Biochemist: The target is a DUF922 domain-containing protein from Bacteroidota, possibly just one domain of it.

Target sequence: MNYKFLLFTILSFTISFAQNTDNNLTLWSPTNKLTVNDFGIKLSHKNEVPSYGQYSIDYNLRGFDFLTKNFNKKVRNYLIKSASWIDTTSGVANSLKYQQTVFDISEIYARHFRKELKDNRRKILKGFQFAQELSEKSTTDFANRKLLYNKETNFGTIQNKQLEWEIQIQKELEEYKDYSYE

Starting binder: MTERERLIDEIVDYLRQMPDFFEIHAKDWTGDTERVAAALQDKAAMRDLVSDMMAEFTEKQLEEALEFLQELAA

Here is the predicted structure of the unmutated complex.
Amino acid sequence: MNYKFLLFTILSFTISFAQNTDNNLTLWSPTNKLTVNDFGIKLSHKNEVPSYGQYSIDYNLRGFDFLTKNFNKKVRNYLIKSASWIDTTSGVANSLKYQQTVFDISEIYARHFRKELKDNRRKILKGFQFAQELSEKSTTDFANRKLLYNKETNFGTIQNKQLEWEIQIQKELEEYKDYSYE
Amino acid sequence: MTERERLIDEIVDYLRQMPDFFEIHAKDWTGDTERVAAALQDKAAMRDLVSDMMAEFTEKQLEEALEFLQELAA
């Protein structure tokens, strides 16, 4: 029996199955923007807060993973669909723009985290606790940056401020392009 | 002997010289403190655990890991 053929069959099935079981997560993408379908809860009533995205940065680095040169794919930035909601009765385009901006901010700090992990490999290899500290810092920095964005743009409703933030966010993403998931 | 097996053998040789480093990362990976303790006392047990820990590494990743261990030992 040809193990190469069997391995490809198993791998292909596993990839397809894993993608189906991970349908509750939307990974950040430079090209595929959020749509209504990414928000698992649709509100049919007007809500004081018209949308909410639950974003998370996590990592799965274990054992000897820090000895390798590139582990960006071990750090994920994603939306949790089942914990996210959108009012579909009005303002959908504005809600999607707002949530996409928040998701892009989360990506800045996912990229900062990947860089901090790589730059601190020697320290992390002496004790894994430091990787957890960096993870917590990335979460805190994202939350603080989101608060500033919300304050300056009134939750994305001040158009000239929103545009300024969009430009700055893309600039910061480009600065950290080597730390993309792909 | 395959190239993969040679790389694992070289990695084990470095890890045996760095027992505290090995212990931290092996415990992080397996959670089995008795297996890690056995590996610290027996080269064959260490080689088996390291092989399991690095089973999903490509040959390129094994080469990267060996290179970095060489740097850490210097």
């Amino acid at each position: 029996m040809n193990y190469k053929f069997l391995l490809f069959t198993i791998l292909s099935f596993t990839i397809s199955f894993a993608q189906n079981t991970d349908n509750n997560l939307t990974l950040w993408s430079p090209t595929n923007k959020l749509t209504v379908n990414d928000f698992g809860i649709k509100l049919s009533h007007k809500n004081e807060v018209p949308s909410y995205g639950q974003y998370s940065i996590d990592y799965n680095l274990r054992g000897f993973d820090f000895l390798t040169k590139n582990f960006n794919k071990k750090v994920r930035n994603y939306l949790i669909k089942s914990a996210s909601w959108i009012d579909t009765t009005s303002g959908v385009a504005n809600s999607l723009k707002y949530q996409q901006t928040v998701f892009d901010i989360s990506e800045i700090y996912a990229r900062h985290f990947r860089k901090e992990l790589k730059d601190n490999r020697r320290k992390i290899l002496k004790g894994f606790q430091f990787a957890q500290e960096l993870s917590e810092k990335s979460t805190t920095d994202f939350a603080n940056r989101k608060l500033l964005y919300n304050k300056e743009t009134n939750f994305g409703t001040i158009q000239n401020k929103q545009l300024e933030w969009e430009i700055q966010i893309q600039k910061e993403l480009e600065e950290y392009k080597d730390y993309s998931y792909e | 002997m395959t190239e993969r097996e040679r790389l694992i053998d070289e990695i084990v040789d470095y890890l045996r010289q760095m027992p505290d480093f090995f212990e931290i990362h092996a415990k992080d990976w397996t959670g089995d403190t008795e297996r890690v303790a056995a590996a610290l006392q027996d080269k064959a047990a260490m080689r088996d655990l390291v092989s399991d820990m690095m089973a999903e590494f490509t040959e390129k990743q094994l080469e990267e890991a060996l290179e970095f261990l060489q740097e850490l030992a210097a």

Structural biologist: All structures and binding outcomes here come from prediction rather than measurement.

Biochemist: If E67->T in the binder's helix 5 were the only change, would binding stay the same?

Structural biologist: Yes, it is predicted to stay about the same. Threonine gives up glutamate's salt bridge with target K69 and makes no lasting contact, so that bridge seems dispensable here. The starting design remains the baseline.

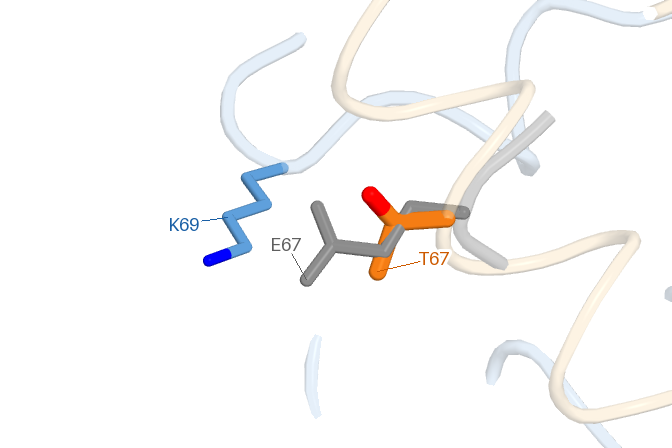
E67->T beside target K69, with the old side chain gray, the new one orange and target residues blue. Throughout, dashed lines are the polar contacts of just the one model drawn; the text goes by what most predictions agree on, which may be fewer bonds.

Biochemist: Should I prioritize D28->N, in helix 2?

Structural biologist: Yes, predicted binding rises. Asparagine keeps aspartate's hydrogen bond to the backbone of target G63 and adds contact with target R62 and F128, while binder M53 now reaches G63. A neutral amide may settle beside an aromatic ring more easily than a carboxylate. This becomes the baseline.

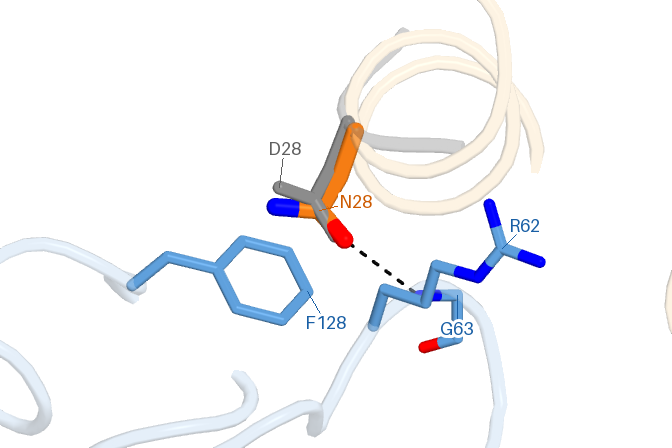
D28->N with target R62, G63 and F128.

Biochemist: Is the M53->W variant, in helix 4, expected to bind less well than the baseline?

Structural biologist: Yes, much weaker binding is predicted. Methionine lies against target G63 and F64; with tryptophan, the binder cannot be placed reliably. The rigid indole may be too bulky, though there are no dependable contacts to judge by.

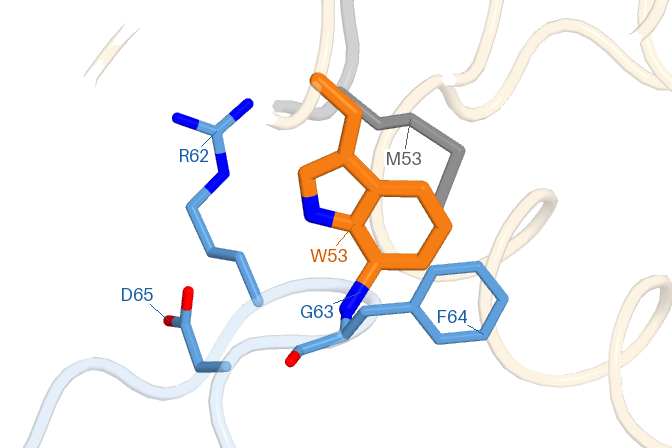
M53->W with target R62, G63, F64 and D65.

Biochemist: Would you expect N28->Y to destabilise the complex?

Structural biologist: Yes, the predicted loss is large. Tyrosine still meets target F128 but loses R62 and the hydrogen bond to G63. Binder M53 also leaves G63, although binder L72 gains target R122. Aspartate and asparagine both make that hydrogen bond, suggesting this position needs a short polar side chain.

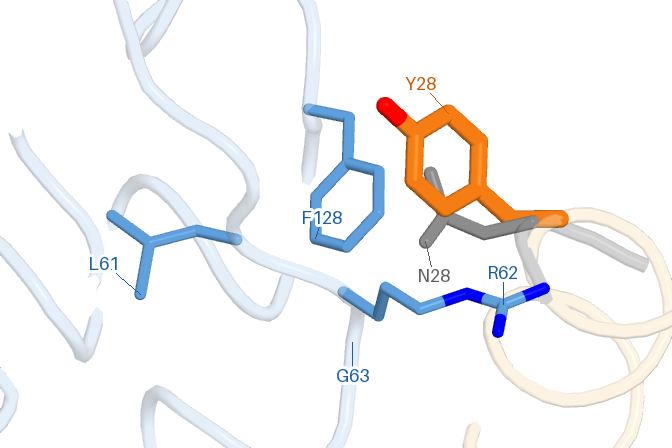
N28->Y with target L61, R62, G63 and F128.

Biochemist: Tighter or looser predicted binding after Q61->S, in helix 5?

Structural biologist: Looser, by prediction. Glutamine rests against target T68, whereas serine only grazes it, probably being too short. Binder N28 also loses touch with target R62.

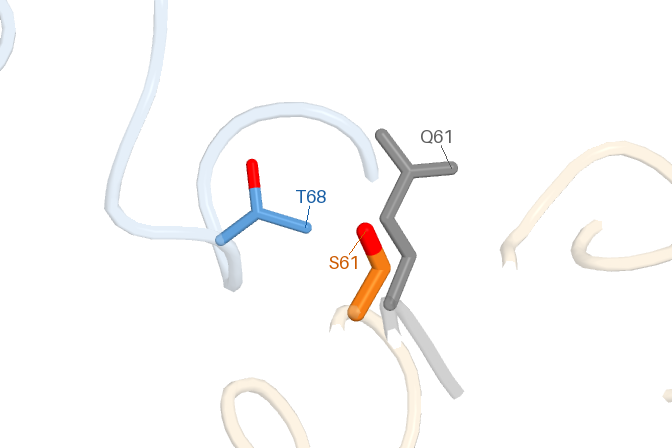
Q61->S beside target T68.

Biochemist: With L15->E in helix 1 as the only difference from the baseline, would binding hold steady?

Structural biologist: No, it is predicted to decrease. Glutamate touches target F64 as leucine does, but binder F21 loses that ring. A charge is probably unwelcome in this hydrophobic cluster.

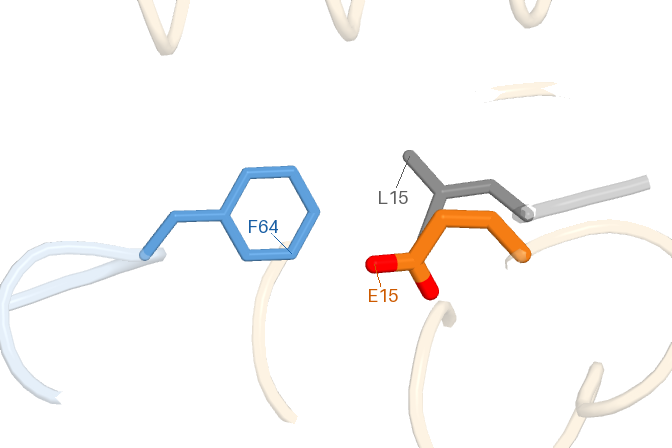
L15->E beside target F64.

Biochemist: Does I24->F, in helix 2, deserve priority?

Structural biologist: No, predicted binding falls sharply. Isoleucine contacts target F128, while phenylalanine finds no steady partner. Binder W29 gains target F64 and D65, but binder L15 and F21 lose F64, and N28 loses target R62. The larger ring seems to shift how the binder sits.

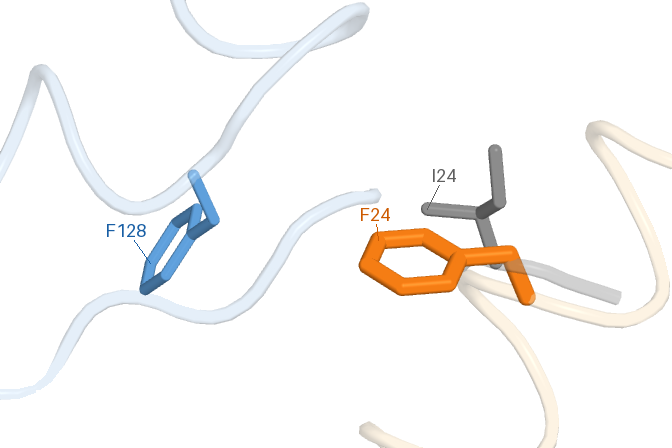
I24->F beside target F128.

Biochemist: Is the E64->M variant, in helix 5, predicted to bind less well?

Structural biologist: Yes, weaker binding is predicted. Glutamate lies along target K69 and hydrogen-bonds to its backbone. Methionine touches target T68 and K69 but loses that bond, and binder E67's salt bridge goes too. A new backbone hydrogen bond from binder W29 to target R62 apparently cannot compensate.

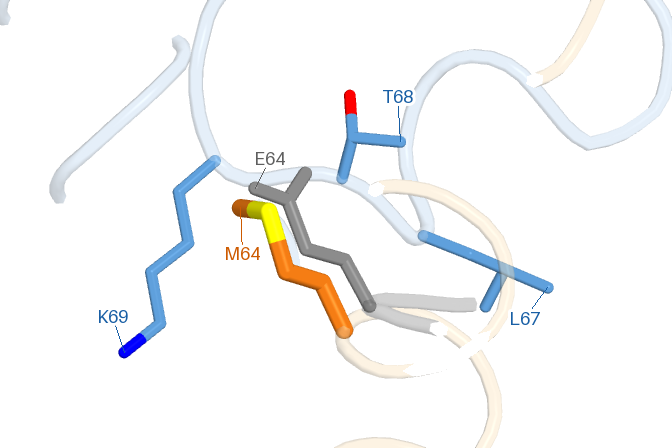
E64->M with target L67, T68 and K69.

Biochemist: Is E64->L likely to destabilise the complex?

Structural biologist: Yes, severely, in the prediction. The same hydrogen bond and salt bridge disappear, and leucine only brushes target L67 and K69. Its branched shape may fit less well than flexible methionine.

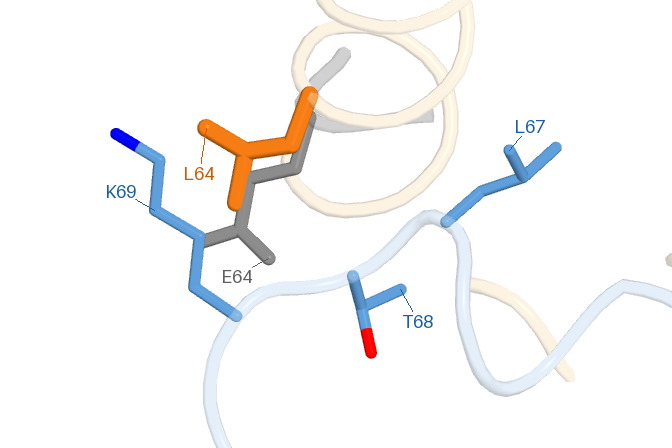
E64->L with target L67, T68 and K69.

Biochemist: Tighter or looser after E64->Q?

Structural biologist: Predicted binding is looser. Glutamine preserves both the contact with target K69 and the hydrogen bond to its backbone, so contacts alone don't explain it. All three replacements remove a negative charge near that lysine, which suggests the charge matters.

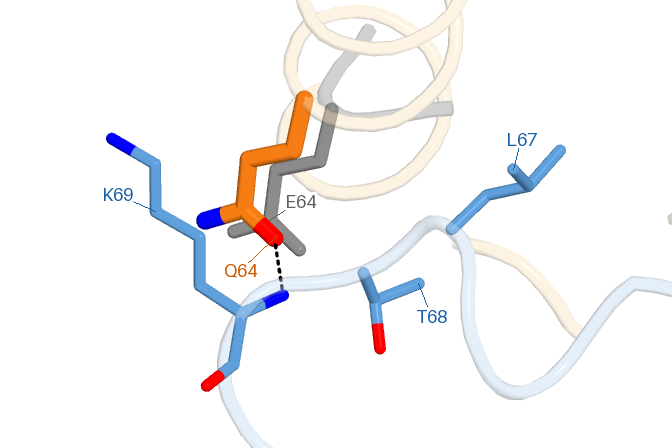
E64->Q with target L67, T68 and K69.

Biochemist: If H25->I in helix 2 were the only difference, would binding remain the same?

Structural biologist: Yes, roughly, as modelled. Isoleucine keeps histidine's contacts with target G63, F64 and L125, but loses F128 and the hydrogen bond to L125's backbone. Binder F21, N28 and W29 lose target F64, R62 and G63, respectively. Hydrophobic packing may make up the difference. The baseline keeps histidine.

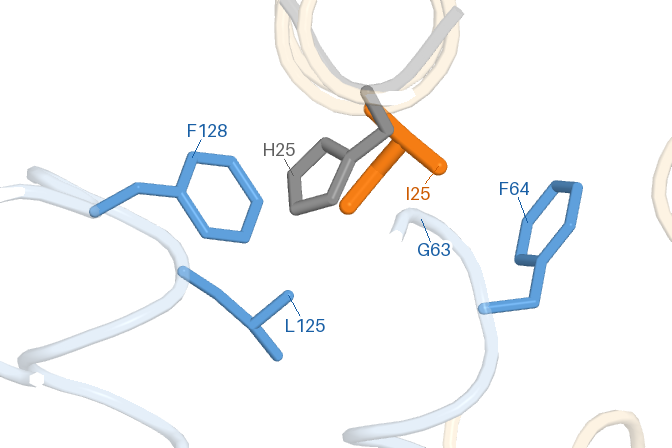
H25->I with target G63, F64, L125 and F128.

Biochemist: Should I prioritize M18->R, in the loop after helix 1?

Structural biologist: Yes, predicted binding rises, though neither side chain has a steady target contact. Binder H25 trades packing against target L125 for G127, and L72 gains target R122, while F21 loses target F64 and N28 loses target R62. The effect may be indirect, and these shifts don't clearly explain it. The baseline now carries D28->N + M18->R.

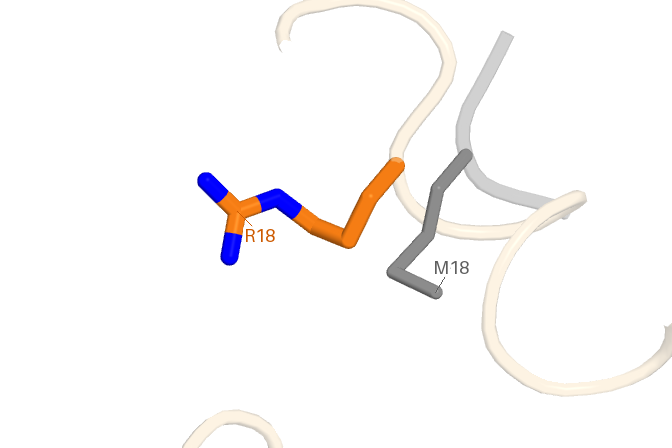
M18->R, with no target residue close enough to be drawn.

Biochemist: Is weaker binding predicted with A38->E, in helix 3?

Structural biologist: No, comparable binding is predicted. Neither residue engages the target, which probably explains why the charge is tolerated. The baseline keeps alanine.

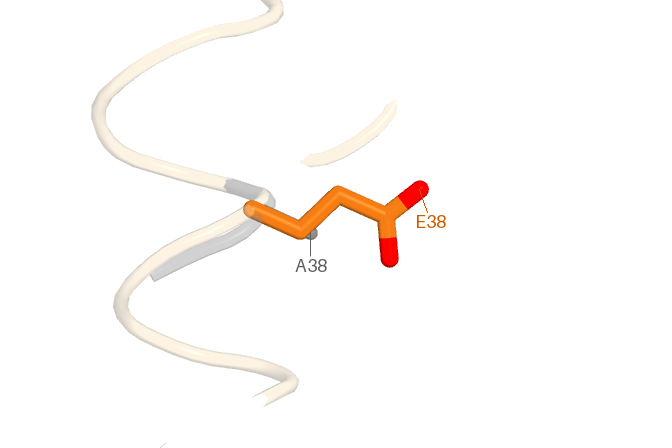
A38->E, with no target residue near enough to be shown.

Biochemist: Would you expect E67->M to destabilise the complex?

Structural biologist: Yes, a large loss is predicted. The salt bridge with target K69 disappears and methionine makes no lasting contact. Binder H25 gains target L125 and V50 gains target F64, but E64 loses its hydrogen bond to K69's backbone. Threonine gives up the bridge harmlessly, albeit on an earlier baseline, so disturbing E64 is the likelier cause.

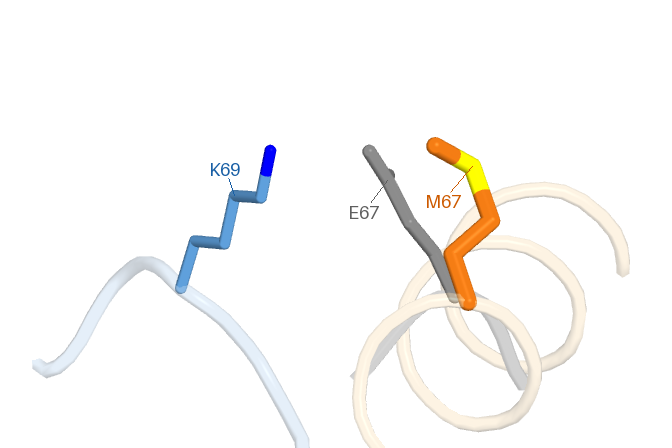
E67->M beside target K69.

Biochemist: Tighter or looser after F68->Y, in helix 5?

Structural biologist: Neither, really, by prediction. Tyrosine keeps target L67 and R121 and exchanges F66 and R122 for L125. Binder F21 gains target K126, and D20 forms a salt bridge with it, though R18 brings a like charge close. Binder H25 loses contact with target I124, and F57 and Q61 lose target T68. Gains and losses seem to cancel, and the baseline stands.

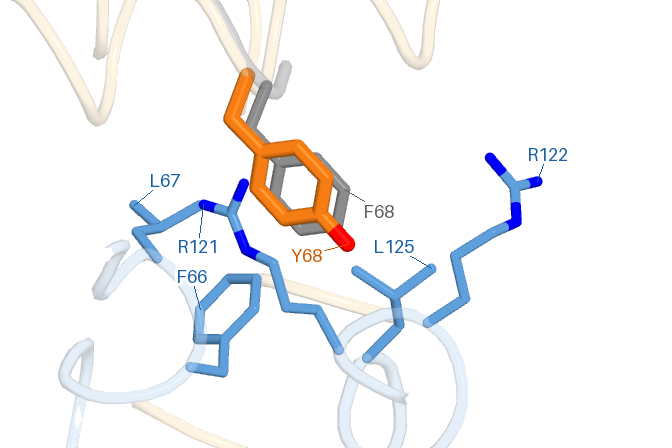
F68->Y with target F66, L67, R121, R122 and L125.

Biochemist: Which design comes out best overall?

Structural biologist: The one with D28->N + M18->R. It is predicted to bind far better than the start, and its interface is modelled with confidence.

Final binder: MTERERLIDEIVDYLRQRPDFFEIHAKNWTGDTERVAAALQDKAAMRDLVSDMMAEFTEKQLEEALEFLQELAA

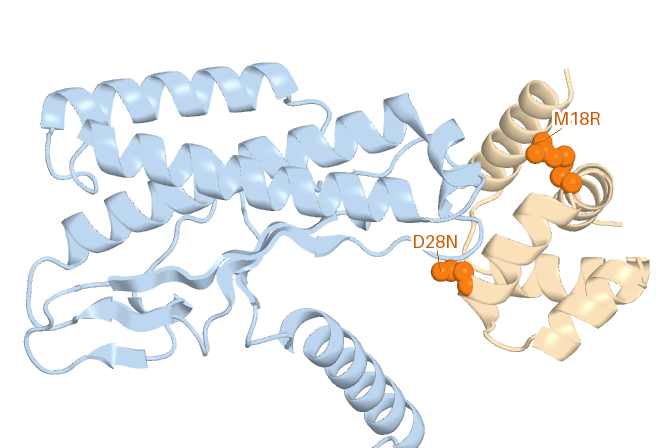
The whole final complex, with the target pale blue, the binder pale orange and the side chains changed from the start as orange spheres.

Biochemist: So what does this target want from a binder?

Structural biologist: The predictions favor a hydrophobic cradle for target F64, formed by binder L15, F22, M53, M54 and F57. Binder F21, A65, F68, L69 and L72 cover the neighbouring patch of target F66, L67, R121, R122 and L125, with tyrosine tolerated at binder position 68.

They also favor hydrogen bonds to the target's backbone: a small neutral amide at binder position 28 for G63, and glutamate at 64 for K69, where charge seems to count too. Binder H25 and W29 add further bonds and packing, though isoleucine can stand in for H25. Binder position 61 appears to need glutamine's reach to target T68, and arginine is favored at 18 for unclear reasons.

On the binder, the predictions argue against bulky aromatics at 24, 28 and 53, a negative charge at 15, serine at 61, uncharged replacements at 64 and methionine at 67.